Edits to a minibinder against a YopX family protein

The starting design is a helical minibinder of 65 residues that lays its first two helices across strands and loops of a YopX family protein from Bacillota. All structures and binding changes described here come from a model's prediction of each complex, and none is measured.

Target sequence: MNEFRVWDKKENKMYYDGFLIGTSGELYRVVESFENLDNSLDFNIIAVNQENYDVMHCLSGRTDKSCEPVYAKDILRYDTGYEFCIEYGTHDAFCQGDKLWGTNEGFVAALYDPVTGSDYNDIYPLLDIETLAVVVGNIFEGYQVLENPNVYGEGG

Starting design: SEMLRKTGDLLFYGPPYMAMLGLTAEQIKEYIEYVEENREKFEDFPDIDEVLEEFKEYLEEKEAQ

A model of the two together, with the target as the first chain:
Amino acid sequence: MNEFRVWDKKENKMYYDGFLIGTSGELYRVVESFENLDNSLDFNIIAVNQENYDVMHCLSGRTDKSCEPVYAKDILRYDTGYEFCIEYGTHDAFCQGDKLWGTNEGFVAALYDPVTGSDYNDIYPLLDIETLAVVVGNIFEGYQVLENPNVYGEGG
Amino acid sequence: SEMLRKTGDLLFYGPPYMAMLGLTAEQIKEYIEYVEENREKFEDFPDIDEVLEEFKEYLEEKEAQ
């Protein structure tokens, strides 16, 4: 169960496990320890400096059309070629309270361009991502590499 | 309830949003049918008849492709 992932800003590496979030939002890292005299494997839980990390929650119960879980800061691509970054924010909605139109706060789709990033003036709901969109990367790692494109071995 | 929110959001943003998402004619038909079968839930949506007609026109364009 991967309820969140963590980007380590110093290592430039994404972690899908090895971290815990405390009840007050504190970030901890799980590390192995071999200080046990009976040679059994132990684990320590260390509070970390949260400024060195970005925590991205999984959107509970949501997937892309490949049935893969989706996370905050993922880049979604539709068959039209349009791309959106999953952000946290507000979008206009049909219904909020007593009004036909209003805003909802939550995960949203910001129109995305790889040069300029998320467009916070072009925010939409995450409509039908389960059938129409595929995760193609995230803002930290860039676009996913599905296979090695170098077939003639240069650079080997 | 989820279908109500999705349909309402789609009606609010309109055909330009549908075009960005690449909805198929079949998907557009499903949304139109939902509104027509659940009209009482949309009676407070501004200009619902005009918006629904806009969706039907977009569907015709998709079916002509």

Residues named below with numbers above 65 are the target's, and the rest are the binder's. Binder Y13 and Y17 rest on the target loop at Y124 and P125, while M20 and L21 meet a hydrophobic patch that includes Y78, Y82, F84 and L127. Binder K6 pairs with target D128, and F12 and a binder loop reach target F94 and W101. Each step modifies the best design so far, the incumbent, and is compared with it.

Step 1 is D9E+L10F+Y13K, all in helix 1. D9 touches target P125, L10 touches L127, and Y13 adds a hydrogen bond with the D92 backbone to its loop contacts. Computed binding goes down. E9 and F10 both contact L127, and K13 stays on the loop but bonds to the I123 backbone instead, while binder F42 leaves F94. Lysine may cover the loop less well than a ring does.

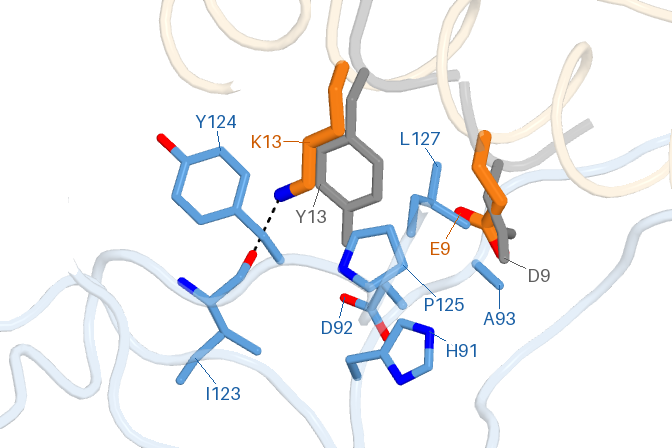
Y13K and D9E near target D92, I123, Y124, P125 and L127, with old side chains gray, new ones orange and target residues blue. Only one of the repeated predictions is pictured each time, with dashes for its possible hydrogen bonds; the text follows the consensus of the predictions, so the two can differ.

Step 2, Y13Q+L21R, replaces the same tyrosine and the helix 2 leucine that lies against target Y78 and L127. Computed binding falls sharply, and the model cannot place the binder reliably. A likely cause is that polar side chains now face two largely nonpolar surfaces.

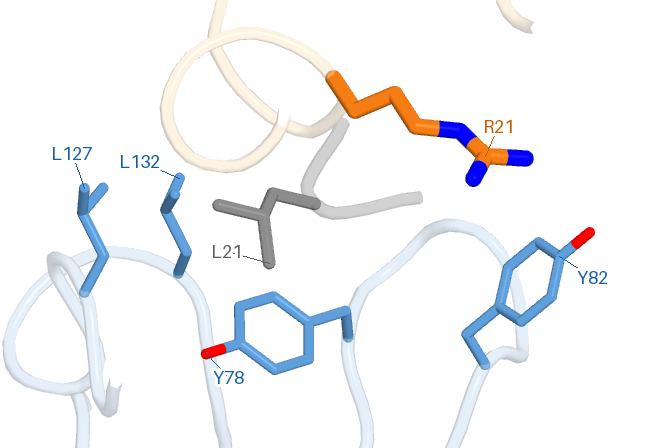
L21R laid onto the earlier design's pose, beside target Y78, Y82, L127 and L132.

Step 3 makes P16K+A19K in helix 2, where P16 has no lasting target contact and A19 grazes T80. Computed binding goes up, and this variant becomes the incumbent. Neither lysine gains a contact, but binder Q27 now hydrogen-bonds to target T131 and touches L132. The benefit may be indirect, through helix geometry or attraction to an acidic target.

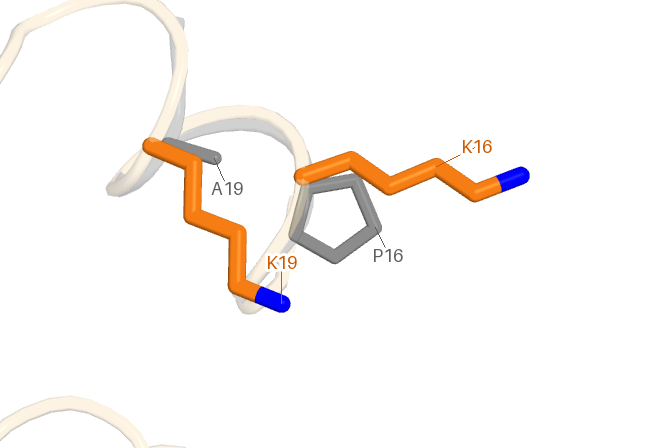
A19K and P16K, with no target residue near enough to be drawn.

Step 4 is Y13F+K19Q+D44Y+F45L. Y13 bonds to the target D92 backbone and K19 grazes T80; in the binder loop, D44 brushes F94 and F45 rests on it. The result is a drop in computed binding. F13 keeps the loop packing but has no hydroxyl for the bond, Y44 and L45 find no partner, and Q27 loses its contacts. Several small losses may be adding up.

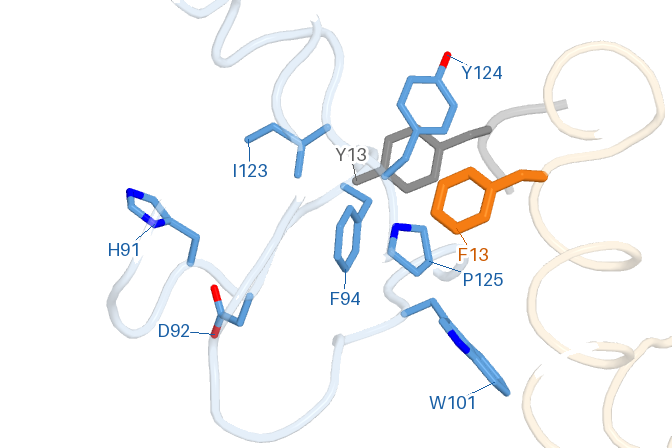
Y13F among target D92, F94, W101, Y124 and P125.

Step 5, L4K+Y13E+L21A+Y31L, alters the noncontacting L4, the packing residues Y13 and L21, and Y31 of helix 3, which hydrogen-bonds to target D128. Computed binding goes far down, with no dependable pose. Shrinking the leucine probably removes hydrophobic contact, and a glutamate near target D92 could add repulsion.

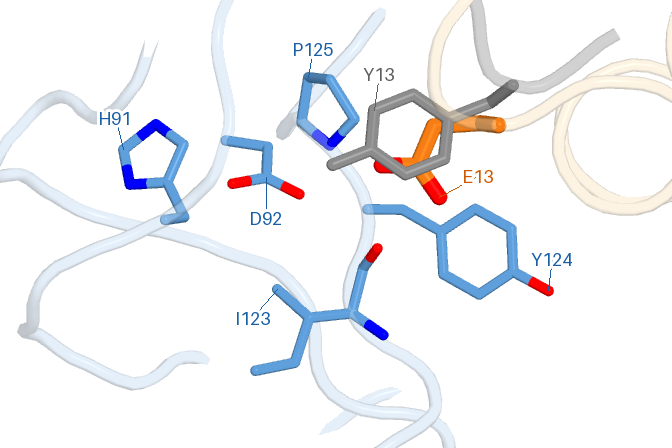
Y13E beside target H91, D92, Y124 and P125.

Step 6 applies M20F+L21I to helix 2. M20 sits among target Y82, F84 and Y124, with a backbone hydrogen bond to T80, and L21 meets Y78 and L127. Computed binding declines. Yet all these contacts persist, I21 adds L132, and binder Y17 gains a bond to the L127 backbone, so the contacts do not explain the decline.

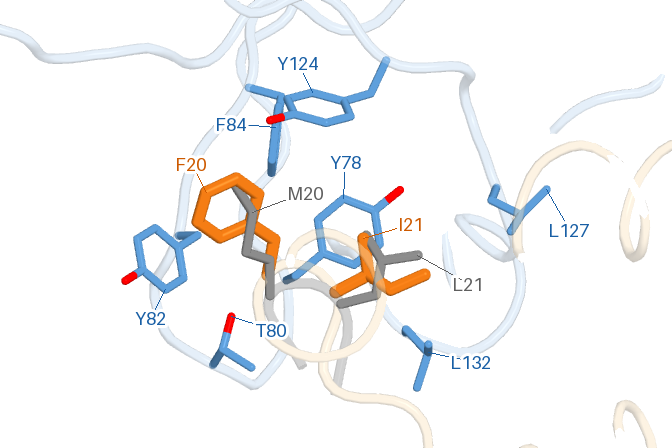
M20F and L21I with target Y78, Y82, F84, Y124, L127 and L132.

Step 7 is L10E+Y13Q+Y17I. All three old residues touch the target loop between Y124 and L127, and Y17 also hydrogen-bonds to the P125 backbone. Computed binding drops steeply, and no reliable placement emerges. Removing both rings and putting a charge beside L127 plausibly strips the loop of its nonpolar cover.

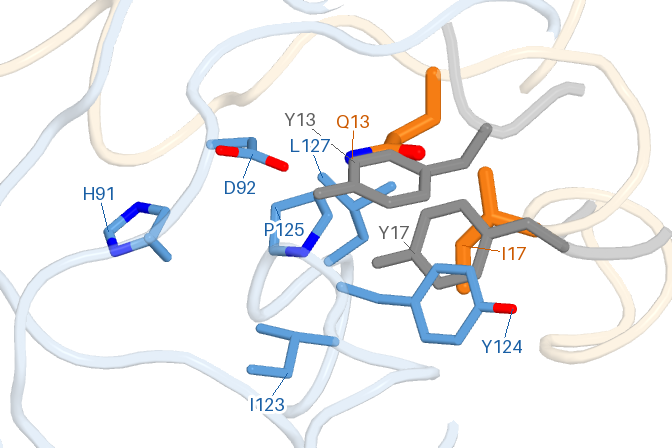
Y13Q and Y17I near target D92, Y124, P125 and L127.

Step 8, K6I+Y17P+F42L, replaces the lysine paired with target D128, the tyrosine spanning Y124, P125 and L127, and a loop residue lying on F94. There is a large fall in computed binding. The D128 salt bridge is gone, L42 only skims F94, and P17 loses L127 and the backbone bond. Binder Y13 also lets go of D92 and Y124, although K16 reaches D122 and Y124. Proline may distort helix 2 as well as covering less surface.

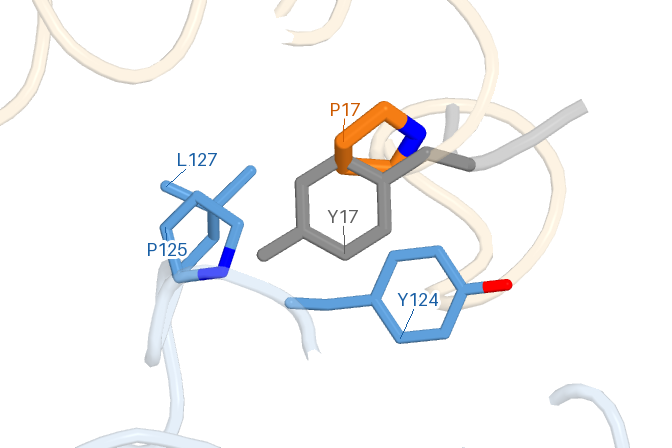
Y17P against target Y124, P125 and L127.

Step 9 is D9I+F12K+M20I+K56R. D9 touches target P125, F12 lies on D92 and W101, M20 occupies the aromatic patch, and K56 in helix 4 has no target partner. Computed binding rises, and all four edits are carried forward. The pose shifts: I9 meets L127, K12 retains W101, and I20 keeps the methionine's partners. Binder K16 now pairs with D122, Y17 bonds to the L127 backbone and L21 reaches L132, while L10 leaves L127 and the Y13 and Q27 hydrogen bonds lapse. A nonpolar side chain beside L127 and a more positive binder may both help, but no edit can be credited alone.

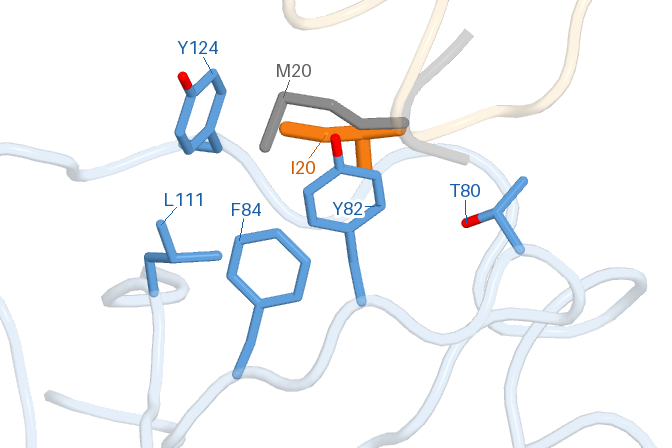
M20I among target T80, Y82, F84, L111 and Y124.

Step 10, Y13K+F42D, exchanges two rings for charges; Y13 lies on target Y124 and P125, and F42 on F94. Computed binding goes down heavily, leaving the pose uncertain. Y13K still allowed a pose in step 1, so the aspartate or the changed background may deepen the loss.

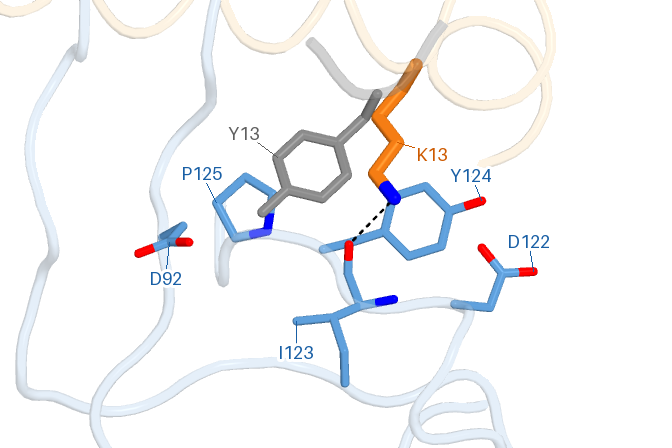
Y13K near target D92, D122, Y124 and P125.

Step 11 is R5Q+K16Q. In the incumbent, R5 of helix 1 leans on target F94, and K16 forms a salt bridge with D122. Computed binding is essentially unchanged, and the incumbent stays. Both glutamines make only glancing contacts, while binder K19 settles on Y82. The salt bridge seems dispensable, perhaps because solvent weakens it or the new contact compensates.

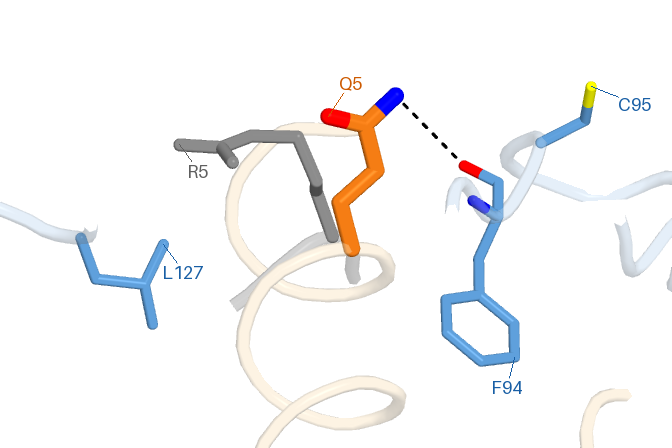
R5Q with target F94, C95 and L127.

Step 12 makes R5N+K12N+Y17S+L21Y. R5 and K12 touch target F94 and W101, respectively, Y17 packs and bonds along the loop, and L21 meets Y78, L127 and L132. Computed binding falls a long way. In a shifted pose, N5 and S17 lose contact, N12 moves to A93 and F94, and I9 leaves L127. Y21 takes over the bond to the P125 backbone, but apparently cannot stand in for a ring at position 17.

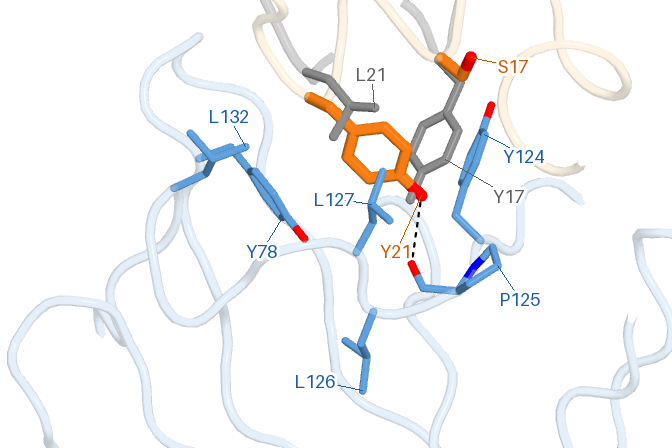
L21Y and Y17S beside target Y78, Y124, P125, L127 and L132.

Step 13 is L4E+Y34W+D44N. L4 now rests on target F94 and C95, Y34 in helix 3 has no stable contact, and D44 brushes L100. Computed binding holds about level, and the edits are not kept. None of the new residues engages the target, and K12 leaves W101, which suggests that these peripheral contacts contribute little.

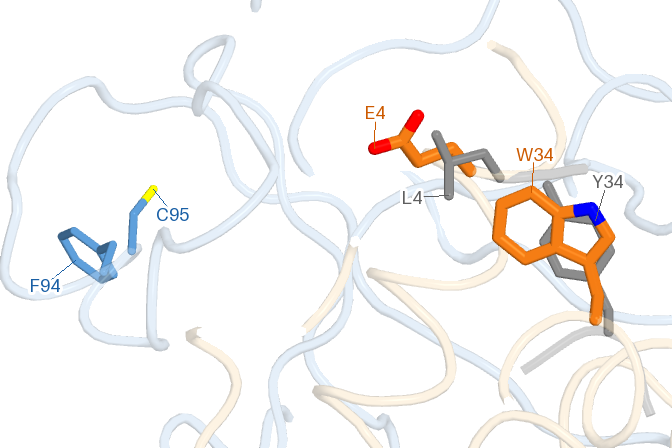
L4E and Y34W, shown with target F94 and C95.

Step 14, L4A+R5E+Y17K+I20M, changes two residues on target F94, the tyrosine bonded to the loop backbone, and the isoleucine in the aromatic patch. Computed binding goes sharply down. The binder shifts, K17 retains only Y124, and I9, Y13 and K16 each lose a contact, although M20 adds L111. Since methionine served in earlier incumbents, the missing ring at 17 is the stronger suspect.

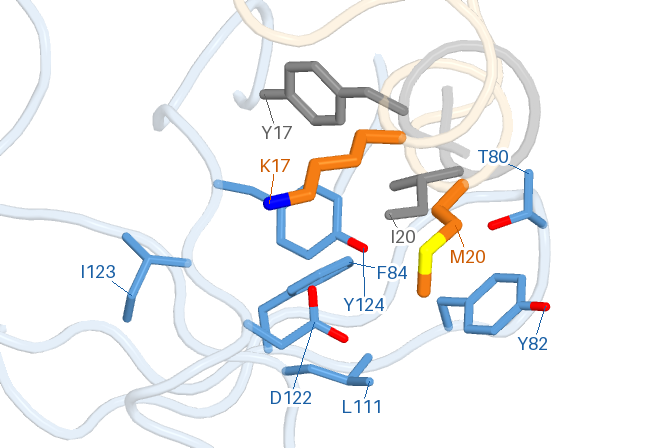
I20M and Y17K with target Y82, F84, L111, D122 and Y124.

Step 15 is K6R+L21I+K41M+F45M. K6 contacts target L127 and D128, L21 contacts Y78, L127 and L132, and in the binder loop K41 skims L100 while F45 lies on W101. A large drop in computed binding follows. R6 preserves the lysine's contacts and M41 still skims L100, but I21 holds only Y78 and M45 disengages. Isoleucine branches closer to the backbone and may fit position 21 less well, consistent with step 6; losing the W101 contact could also matter.

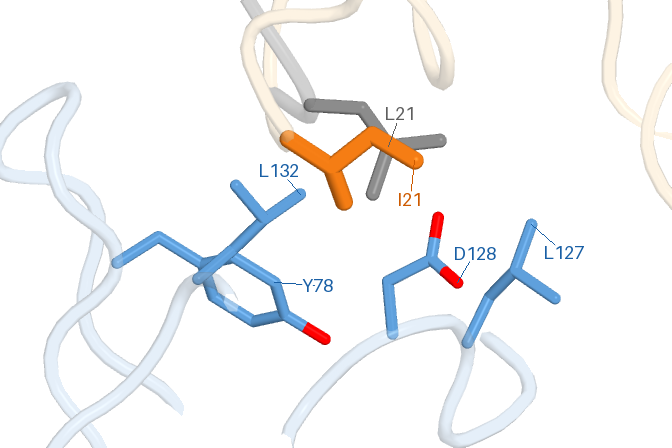
L21I near target Y78, L127, D128 and L132.

Step 16 makes L4K+Y17F+K19M. L4 touches target F94 and C95, Y17 bonds to the P125 and L127 backbones, and K19 grazes T80 and Y82. Computed binding hardly moves, so the incumbent remains. K4 disengages and M19 stays marginal. F17 gives up both hydrogen bonds but keeps all its packing, and I20 gains Y78, suggesting that the ring at 17 matters more than its hydroxyl.

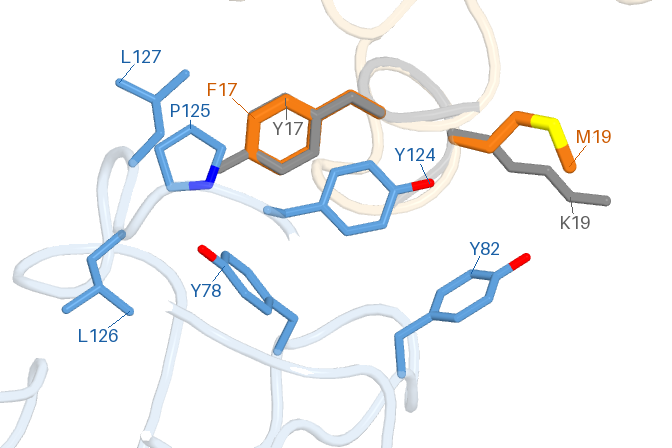
Y17F and K19M with target Y78, Y82, Y124, P125 and L127.

Step 17 is K6R+K41E+K62L. K6 lies on target L127 and pairs with D128, K41 skims L100, and K62 in helix 4 has no target partner. Computed binding goes up, making this the incumbent. R6 keeps both contacts, E41 and L62 have none that persist, and binder K12 now touches D92. Arginine may pair more favorably with aspartate, but the contacts leave the cause open. The result does suggest that K6R was not behind the fall in step 15.

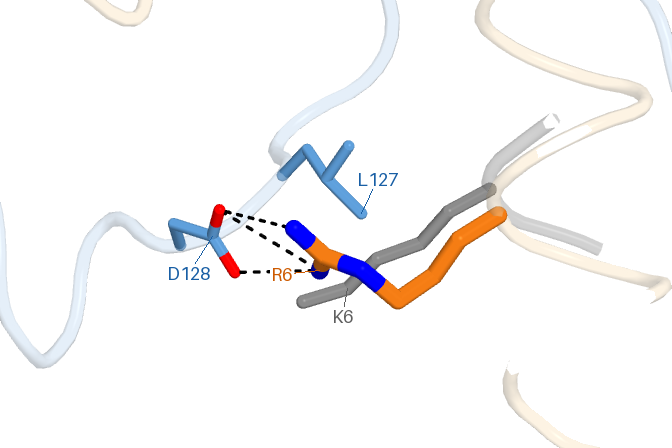
K6R beside target L127 and D128.

Step 18 is S1D+Y17S+I20L+F45L. The terminal S1 is free of the target, Y17 covers the loop, I20 sits among Y78, Y82, F84 and Y124, and F45 rests on W101. Computed binding plunges, and the binder has no trustworthy placement. As in step 12, serine is probably too small and polar for position 17, though the other edits may contribute.

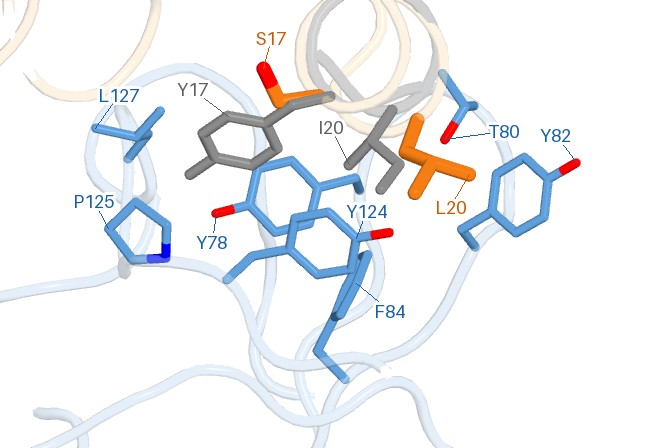
I20L and Y17S with target Y78, Y82, F84, Y124, P125 and L127.

The best design overall is that of step 17, with a confidently predicted interface and computed binding far above the start. It carries K6R+D9I+F12K+P16K+A19K+M20I+K41E+K56R+K62L, accumulated in steps 3, 9 and 17.

Final design: SEMLRRTGILLKYGPKYMKILGLTAEQIKEYIEYVEENREEFEDFPDIDEVLEEFREYLEELEAQ

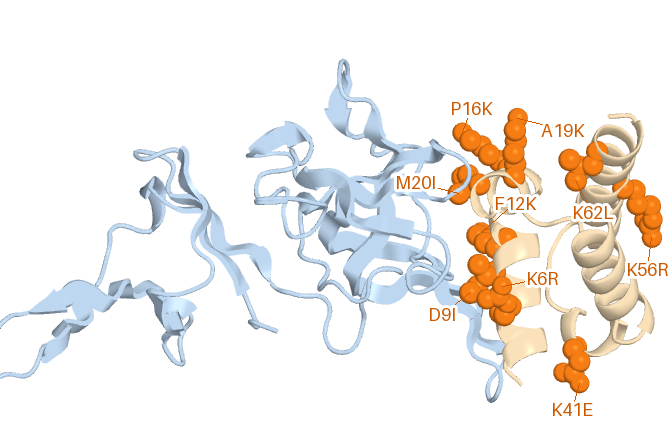
The whole final complex, with the target pale blue, the binder pale orange and side chains that differ from the start as orange spheres.

The predictions favor a binder that covers the target loop from Y124 to L127 and the adjoining aromatic patch, although every step combined edits and single-position preferences are inferred. They favor tyrosine at binder position 13, lying on Y124 and P125 within reach of the D92 backbone, and an aromatic ring at 17, where phenylalanine appears to serve about as well as tyrosine. Leucine is preferred at 21, against Y78 and L127. The best design completes this surface with isoleucines at 9 and 20 and keeps F45 on W101.

Around that core, the predictions favor positive side chains facing target aspartates: R6 with D128, K12 with D92 and, less critically, K16 with D122. Positions 4, 5 and 19 appear tolerant. The changes to avoid are small, polar or charged residues at 13, 17 and 21, and probably any loss of the ring at 17, since every variant carrying one had lower computed binding.